Biochemist: The target is a CSD domain-containing protein, with this sequence: MKGKVKWFNVTKRYGFIVREDKGPDAFVHASDVEGGQTLREGETVEFELGQDDRGRPKAVQVRVIT

The starting minibinder is: SNLSPEAQWLLEILLDVARESLREFLRELRRRGQGRSRRLIYRYFRQEVAEFREAIYLLMGVNEEAERVIREFTRRFREMVRRN

This is the structural model for those sequences.
């Protein structure tokens, strides 16, 4: 699935992705980004939907598309 | 609660981020021998609330629902800090 980074906090290493499928914004933590890197607002990413410890949806296997 | 499902979801996510931030802060504070400093913990709390308020405005805009999210976040985060 593709989306664009809506906003990302580099200090706390979390942010949100606007999904191309018009679904709810996807939460992302840097630990679920390929290589553990932080993201920047406006970057285009590819990702899968997964779940956190509490069954809430999150973005996983996130990578920046060049 | 009177929050939309999306606002409720955002609130819960931000509280989890804040919990992790608090855990890390307290670990560092204890490492420095300052784990019981209410002054430092209160300053940390105020700084974090300000940061999360700005994040809520950026994600939701400035509106009544954002204000309700900020109030509920602050109340629950204060309780989280008070219990530690």
């Amino acid at each position: 699935m593709k989306g664009k980074v809506k906003w990302f906090n580099v200090t706390k290493r979390y942010g949100f992705i606007v999904r191309e499928d018009k679904g709810p914004d996807a939460f992302v933590h840097a630990s679920d980004v390929e290589g553990g890197q932080t993201l920047r607002e406006g970057e285009t990413v590819e990702f899968e939907l997964g779940q956190d410890d509490r069954g809430r949806p999150k973005a996983v296997q996130v990578r920046v598309i060049t | 609660s009177n929050l939309s499902p999306e606002a409720q979801w955002l609130l819960e996510i931000l509280l989890d981020v804040a919990r992790e931030s608090l855990r890390e802060f307290l670990r560092e504070l204890r490492r420095r021998g300052q784990g019981r400093s209410r002054r430092l913990i209160y300053r940390y709390f105020r700084q974090e609330v300000a940061e999360f308020r700005e994040a809520i405005y950026l994600l939701m805009g400035v509106n009544e629902e954002a204000e309700r999210v900020i109030r509920e976040f602050t109340r629950r985060f204060r309780e989280m800090v008070r219990r530690n």

Structural biologist: All the structures and binding effects we discuss are computed predictions, not measurements.

Biochemist: Does the V17F mutant show enhanced predicted affinity over the starting design?

Structural biologist: No, greatly diminished. Val17, on the binder's first helix, nestles against the target's Lys12, Tyr14 and Phe27. With phenylalanine there, the binder cannot be placed reliably, which suggests the space is too tight for a ring.

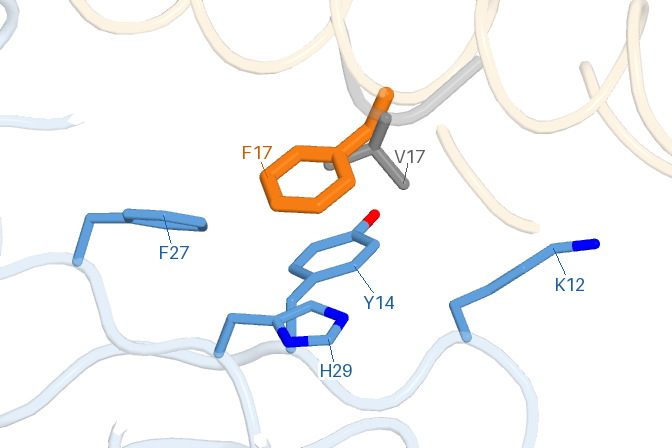
V17F, with the old side chain in gray, the new one in orange, and target residues Lys12, Tyr14, Phe27 and His29 in blue. Only one of the repeated predictions is pictured each time, with dashes for its possible hydrogen bonds; the text counts only contacts that most of the models share.

Biochemist: What's the verdict on D16Q?

Structural biologist: Neutral, with predicted binding about the same. The binder's Asp16 forms salt bridges with the target's Arg54 and Arg56, but also lies near its Asp52. Glutamine only grazes Arg56. Losing the attractions may be offset by relief from like-charge repulsion.

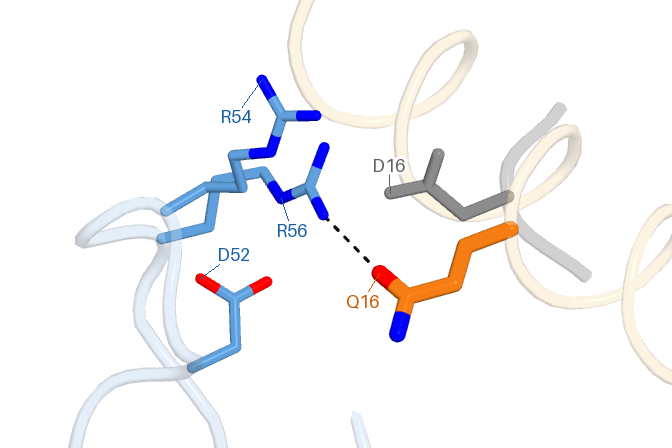
D16Q beside the target's Asp52, Arg54 and Arg56.

Biochemist: Is complex formation favoured or disfavoured by F52H?

Structural biologist: Disfavoured, in the prediction. Phe52, on the binder's second helix, rests against the target's Lys12, and so does histidine. Elsewhere, a backbone hydrogen bond between binder Glu12 and target Arg56 disappears, but the contacts don't clearly explain the decline.

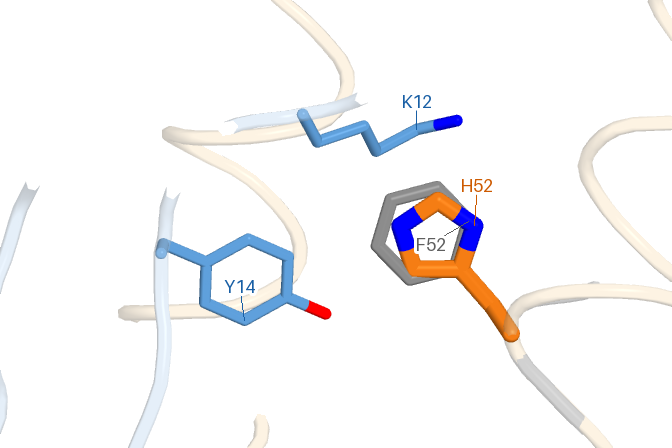
F52H with the target's Lys12 and Tyr14.

Biochemist: Describe the predicted binding consequence of I13H.

Structural biologist: Decline. The binder's Ile13 lies against two target rings, Phe16 and Phe27. Histidine keeps Phe27 and hydrogen-bonds to the backbone of target Pro57, but gives up Phe16. The new bond apparently doesn't repay the lost hydrophobic packing.

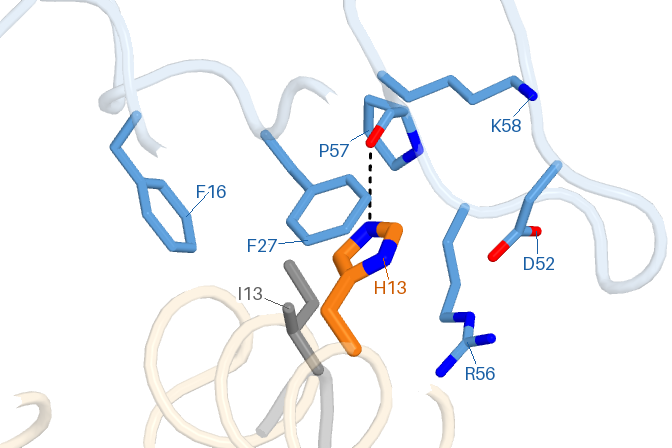
I13H among target residues including Phe16, Phe27 and Pro57.

Biochemist: Tell me plainly whether E12D helps or harms binding.

Structural biologist: Neither, really, as modelled. The binder's Glu12 makes a backbone hydrogen bond with the target's Arg56. Aspartate preserves both that bond and the negative charge, so side-chain length seems to matter little.

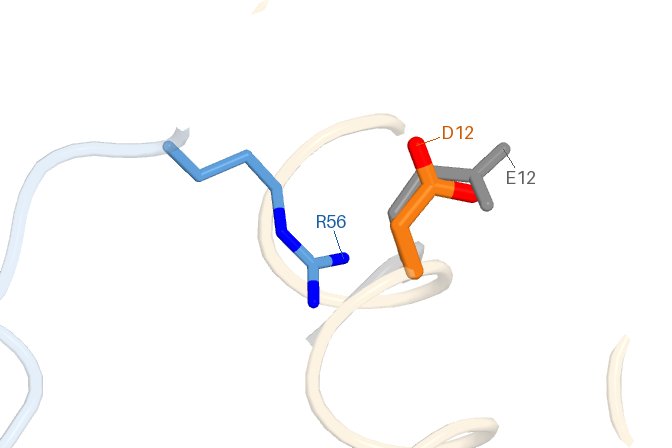
E12D next to the target's Arg56.

Biochemist: Summarise the binding consequence of L14Y.

Structural biologist: Sharply reduced binding is predicted. The binder's Leu14 sits against the target's Tyr14, and the mutant has no dependable bound arrangement. A longer, rigid side chain with a polar tip probably fits poorly where leucine meets that ring.

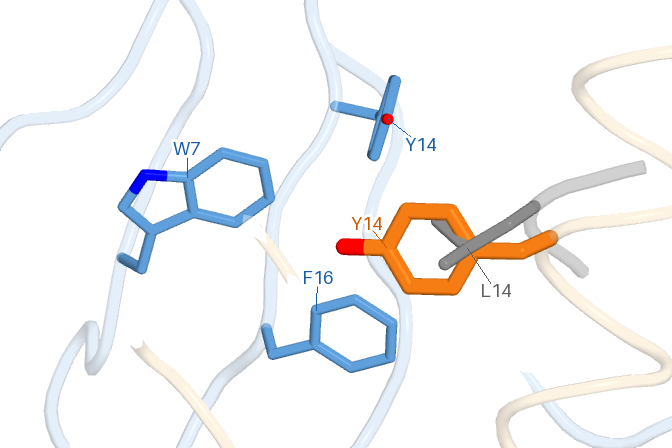
L14Y on the binder, with the target's Trp7, Tyr14 and Phe16.

Biochemist: Does E48K show enhanced affinity over the best design so far?

Structural biologist: No, its expected affinity is much lower, and the starting design still leads. The binder's Glu48 forms a salt bridge with Lys12 in a target loop. Lysine would turn that attraction into repulsion, which may be why no convincing complex emerges.

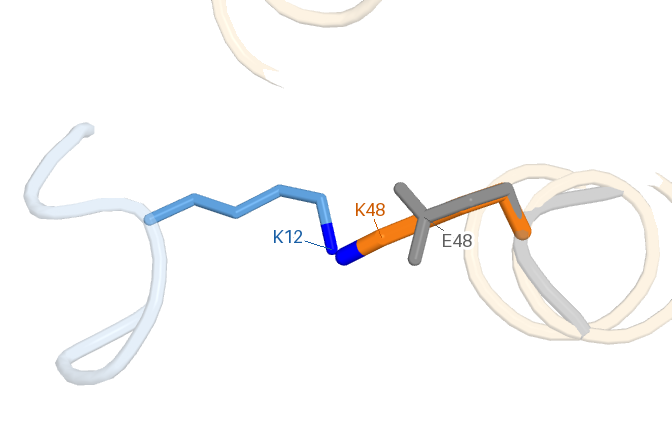
E48K near the target's Lys12, with the mutant laid onto the earlier design's pose.

Biochemist: What's the verdict on I13N?

Structural biologist: Unfavourable, with weaker predicted binding. Like histidine, asparagine keeps the target's Phe27 and loses its Phe16, although binder Trp9 gains a contact with target Ala26. Both polar replacements suggest that this aromatic patch prefers a hydrophobic partner.

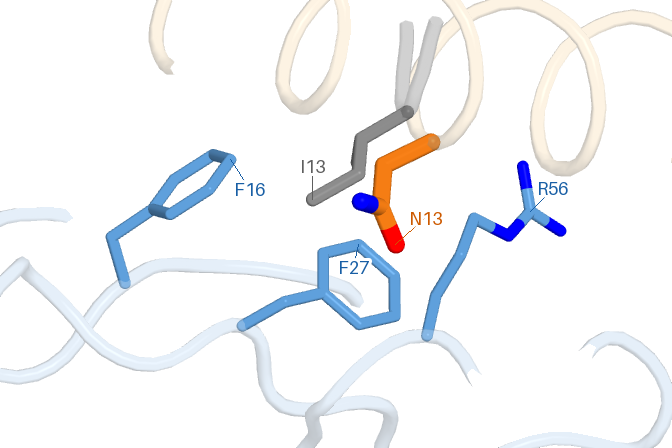
I13N with the target's Phe16, Phe27 and Arg56.

Biochemist: Is complex formation favoured or disfavoured by E51R?

Structural biologist: Strongly disfavoured in the prediction, which leaves the binder's position uncertain. The binder's Glu51 is a second salt-bridge partner for the target's Lys12. As at position 48, a positive charge probably repels the lysine that the glutamate attracts.

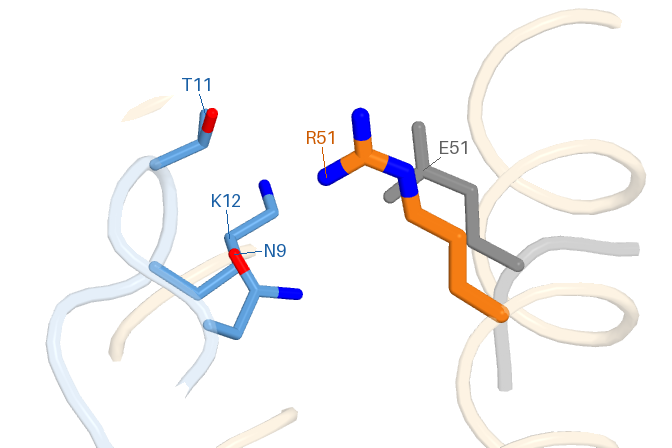
E51R alongside the target's Asn9, Thr11 and Lys12.

Biochemist: Give me a verdict on the expected effect of F52G on binding.

Structural biologist: None. Glycine gives up the ring's contact with target Lys12 and finds no lasting partner, while binder Val17 loses touch with target Phe27. The mutant still fares about the same, so the ring appears dispensable.

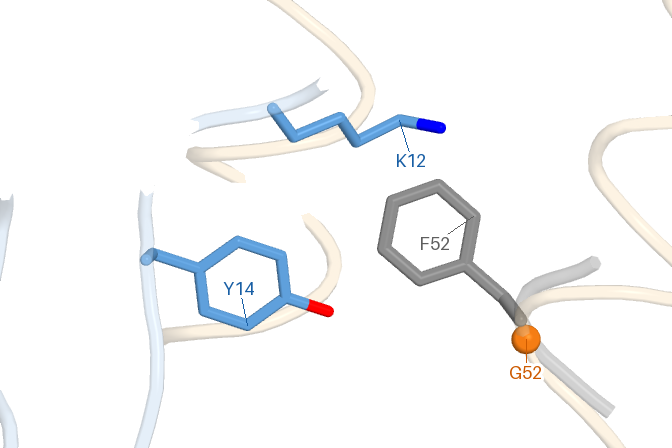
F52G beside the target's Lys12 and Tyr14.

Biochemist: Does F52D help or harm binding?

Structural biologist: It harms predicted binding badly. An acid replacing the ring beside target Lys12 might look attractive, yet no trustworthy bound structure results. Since glycine is tolerated, losing the ring is unlikely to be the cause. Aspartate may be costly to shield from water, or may crowd negative charge near the binder's Glu48 and Glu51.

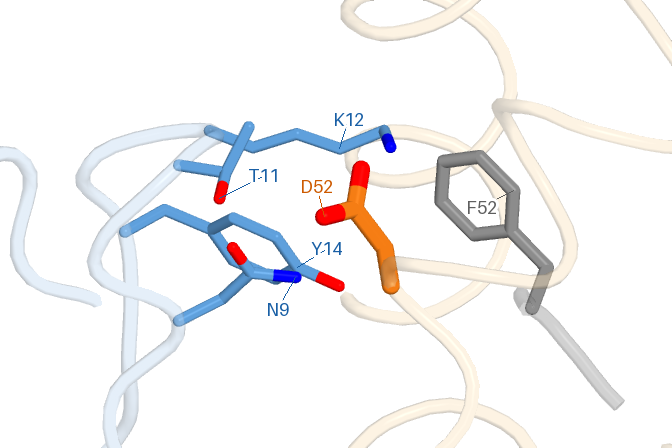
F52D laid onto the earlier design's pose, with the target's Asn9, Thr11, Lys12 and Tyr14.

Biochemist: Summarise what D16W does to binding.

Structural biologist: Reduced binding, as computed. Tryptophan trades the salt bridges to target Arg54 and Arg56 for packing against target Phe27 and His29. Glutamine loses those bridges without penalty, so the likelier problem is accommodating a bulky ring in these charged surroundings.

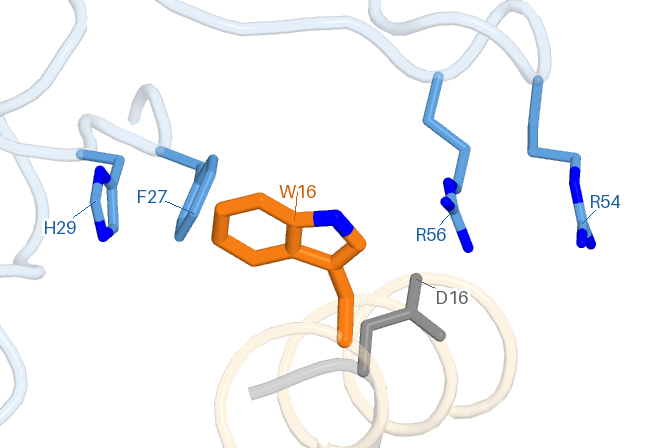
D16W with the target's Phe27, His29, Arg54 and Arg56.

Biochemist: Does E6Y show enhanced affinity over the best design so far?

Structural biologist: Yes, predicted affinity is enhanced. Glu6, on the binder's first helix, has no stable target contact, whereas tyrosine hydrogen-bonds to the target's Asp25. Binder Ile13 also gains contact with target Arg56, while binder Glu12 loses its backbone bond there. A neutral hydrogen-bond donor plausibly suits the neighbourhood of Asp25 better than another acid. E6Y is carried forward.

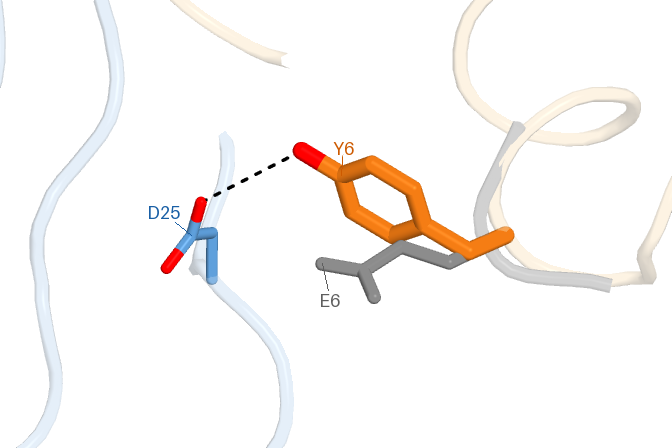
E6Y next to the target's Asp25.

Biochemist: On that background, what's the verdict on E12G?

Structural biologist: Neutral. Modelled binding is essentially unchanged. The binder's Glu12 now only brushes the target's Arg54 and Arg56, and glycine makes a backbone hydrogen bond with Arg56. As with aspartate, the side chain seems to contribute little. Glu12 stays.

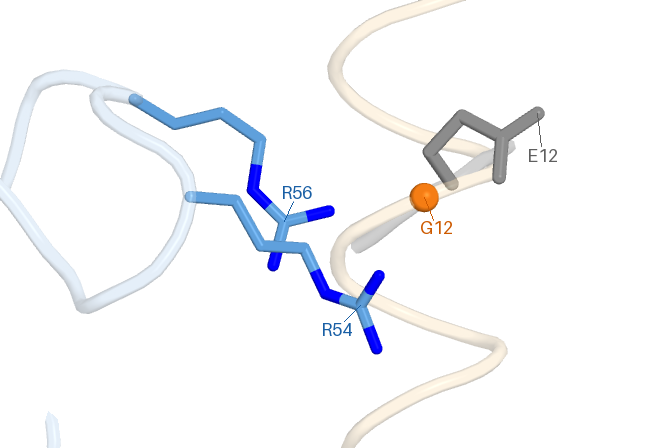
E12G with the target's Arg54 and Arg56.

Biochemist: Is complex formation favoured or disfavoured by E48I?

Structural biologist: Disfavoured, by the prediction. Isoleucine scarcely reaches the target's Lys12, and the salt bridge is gone, though binder Glu51 gains packing against that lysine. Since even an uncharged replacement does worse, the negative charge itself appears useful.

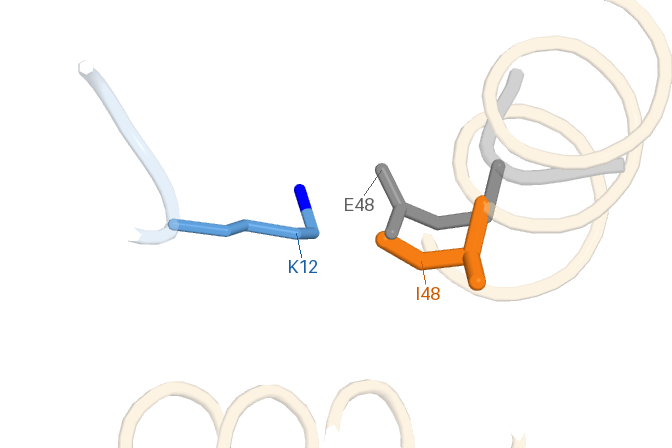
E48I beside the target's Lys12.

Biochemist: What is the predicted binding consequence of Y6R?

Structural biologist: None. Tyrosine's hydrogen bond to target Asp25 gives way to one from arginine to that residue's backbone, plus contact with target Pro24. Either long donor seems to serve this loop about equally well, and Tyr6 is retained.

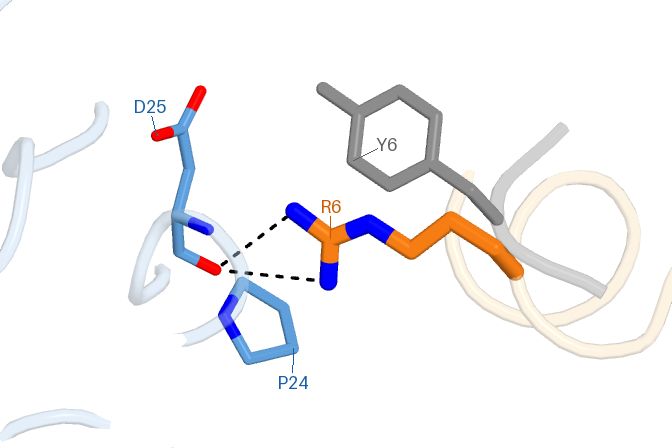
Y6R with the target's Pro24 and Asp25.

Biochemist: Tell me plainly whether L59Q helps or harms binding.

Structural biologist: It helps predicted binding greatly. Leu59, on the binder's second helix, touches the target's Lys6 and Phe16 and has a backbone hydrogen bond with Lys6. Glutamine still touches both, adds packing against target Trp7, and hydrogen-bonds to target Trp7 and Asp25. Its amide probably satisfies polar groups that leucine cannot.

Elsewhere, binder Trp9 gains contacts with target Arg56 and Pro57, binder Tyr6 exchanges its Asp25 bond for packing against target Pro24, and binder Asp16 loses its bridge to target Arg54. E6Y/L59Q becomes the best design so far.

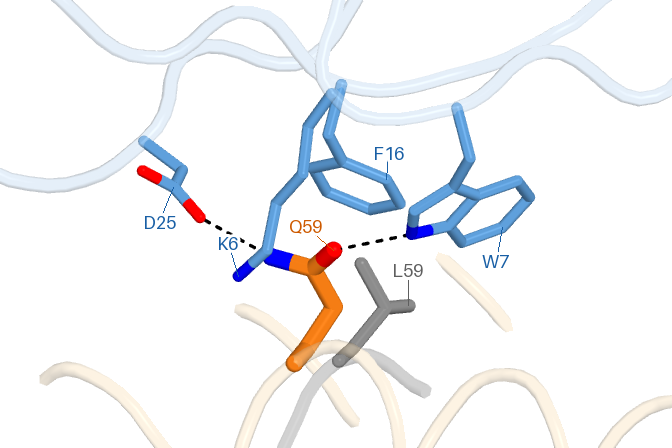
L59Q among the target's Lys6, Trp7, Phe16 and Asp25.

Biochemist: Summarise the binding consequence of I13F.

Structural biologist: Reduced binding is expected. Phenylalanine meets the same target residues as isoleucine, Phe27 and Arg56, and binder Asp16 even regains its bridge to target Arg54. The contacts don't account for the decline, though the ring's shape may fit less well.

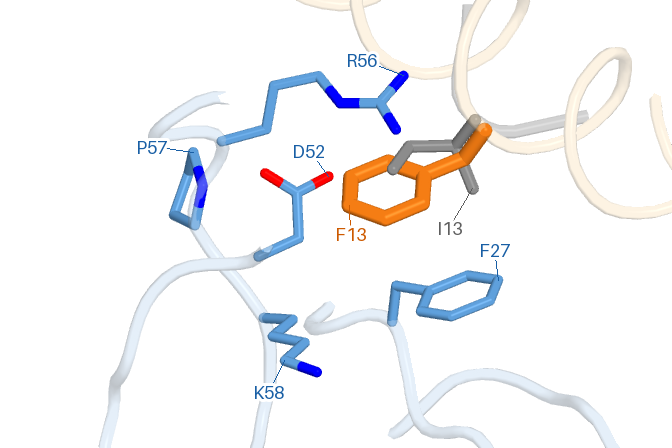
I13F with target residues including Phe27, Arg56 and Pro57.

Biochemist: Which design is best overall?

Structural biologist: E6Y/L59Q, which is predicted to bind far better than the starting design and has a confidently modelled interface. Its sequence is: SNLSPYAQWLLEILLDVARESLREFLRELRRRGQGRSRRLIYRYFRQEVAEFREAIYLQMGVNEEAERVIREFTRRFREMVRRN

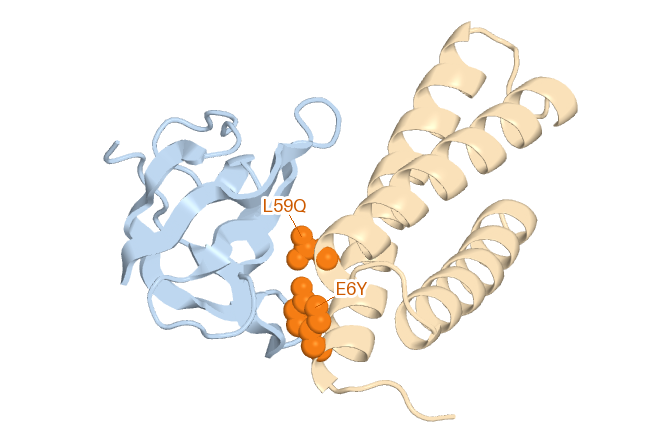
The whole final complex, with the target in pale blue, the binder in pale orange and the E6Y/L59Q side chains as orange spheres.

Biochemist: So what does this target want from a binder?

Structural biologist: The predictions favour hydrophobic cover for the aromatic residues on its strands. The binder's Trp9, Leu10, Ile13, Leu14 and Val17 cover the target's Tyr14, Phe16 and Phe27, while binder Ala55 and Leu58 meet target Trp7. At binder positions 13, 14 and 17, aliphatic side chains do better than the larger rings tried, and position 13 also fares worse with polar ones.

Around that patch, they favour polar partners: glutamates at binder positions 48 and 51 for target Lys12, tyrosine or arginine at position 6 for the loop carrying target Pro24 and Asp25, and especially glutamine at 59 for target Trp7 and Asp25.

Binder position 12 tolerates smaller residues, 16 accepts glutamine and 52 accepts glycine. The predictions argue against tryptophan at 16, histidine or aspartate at 52, removing the charge at 48, and reversing it at either 48 or 51.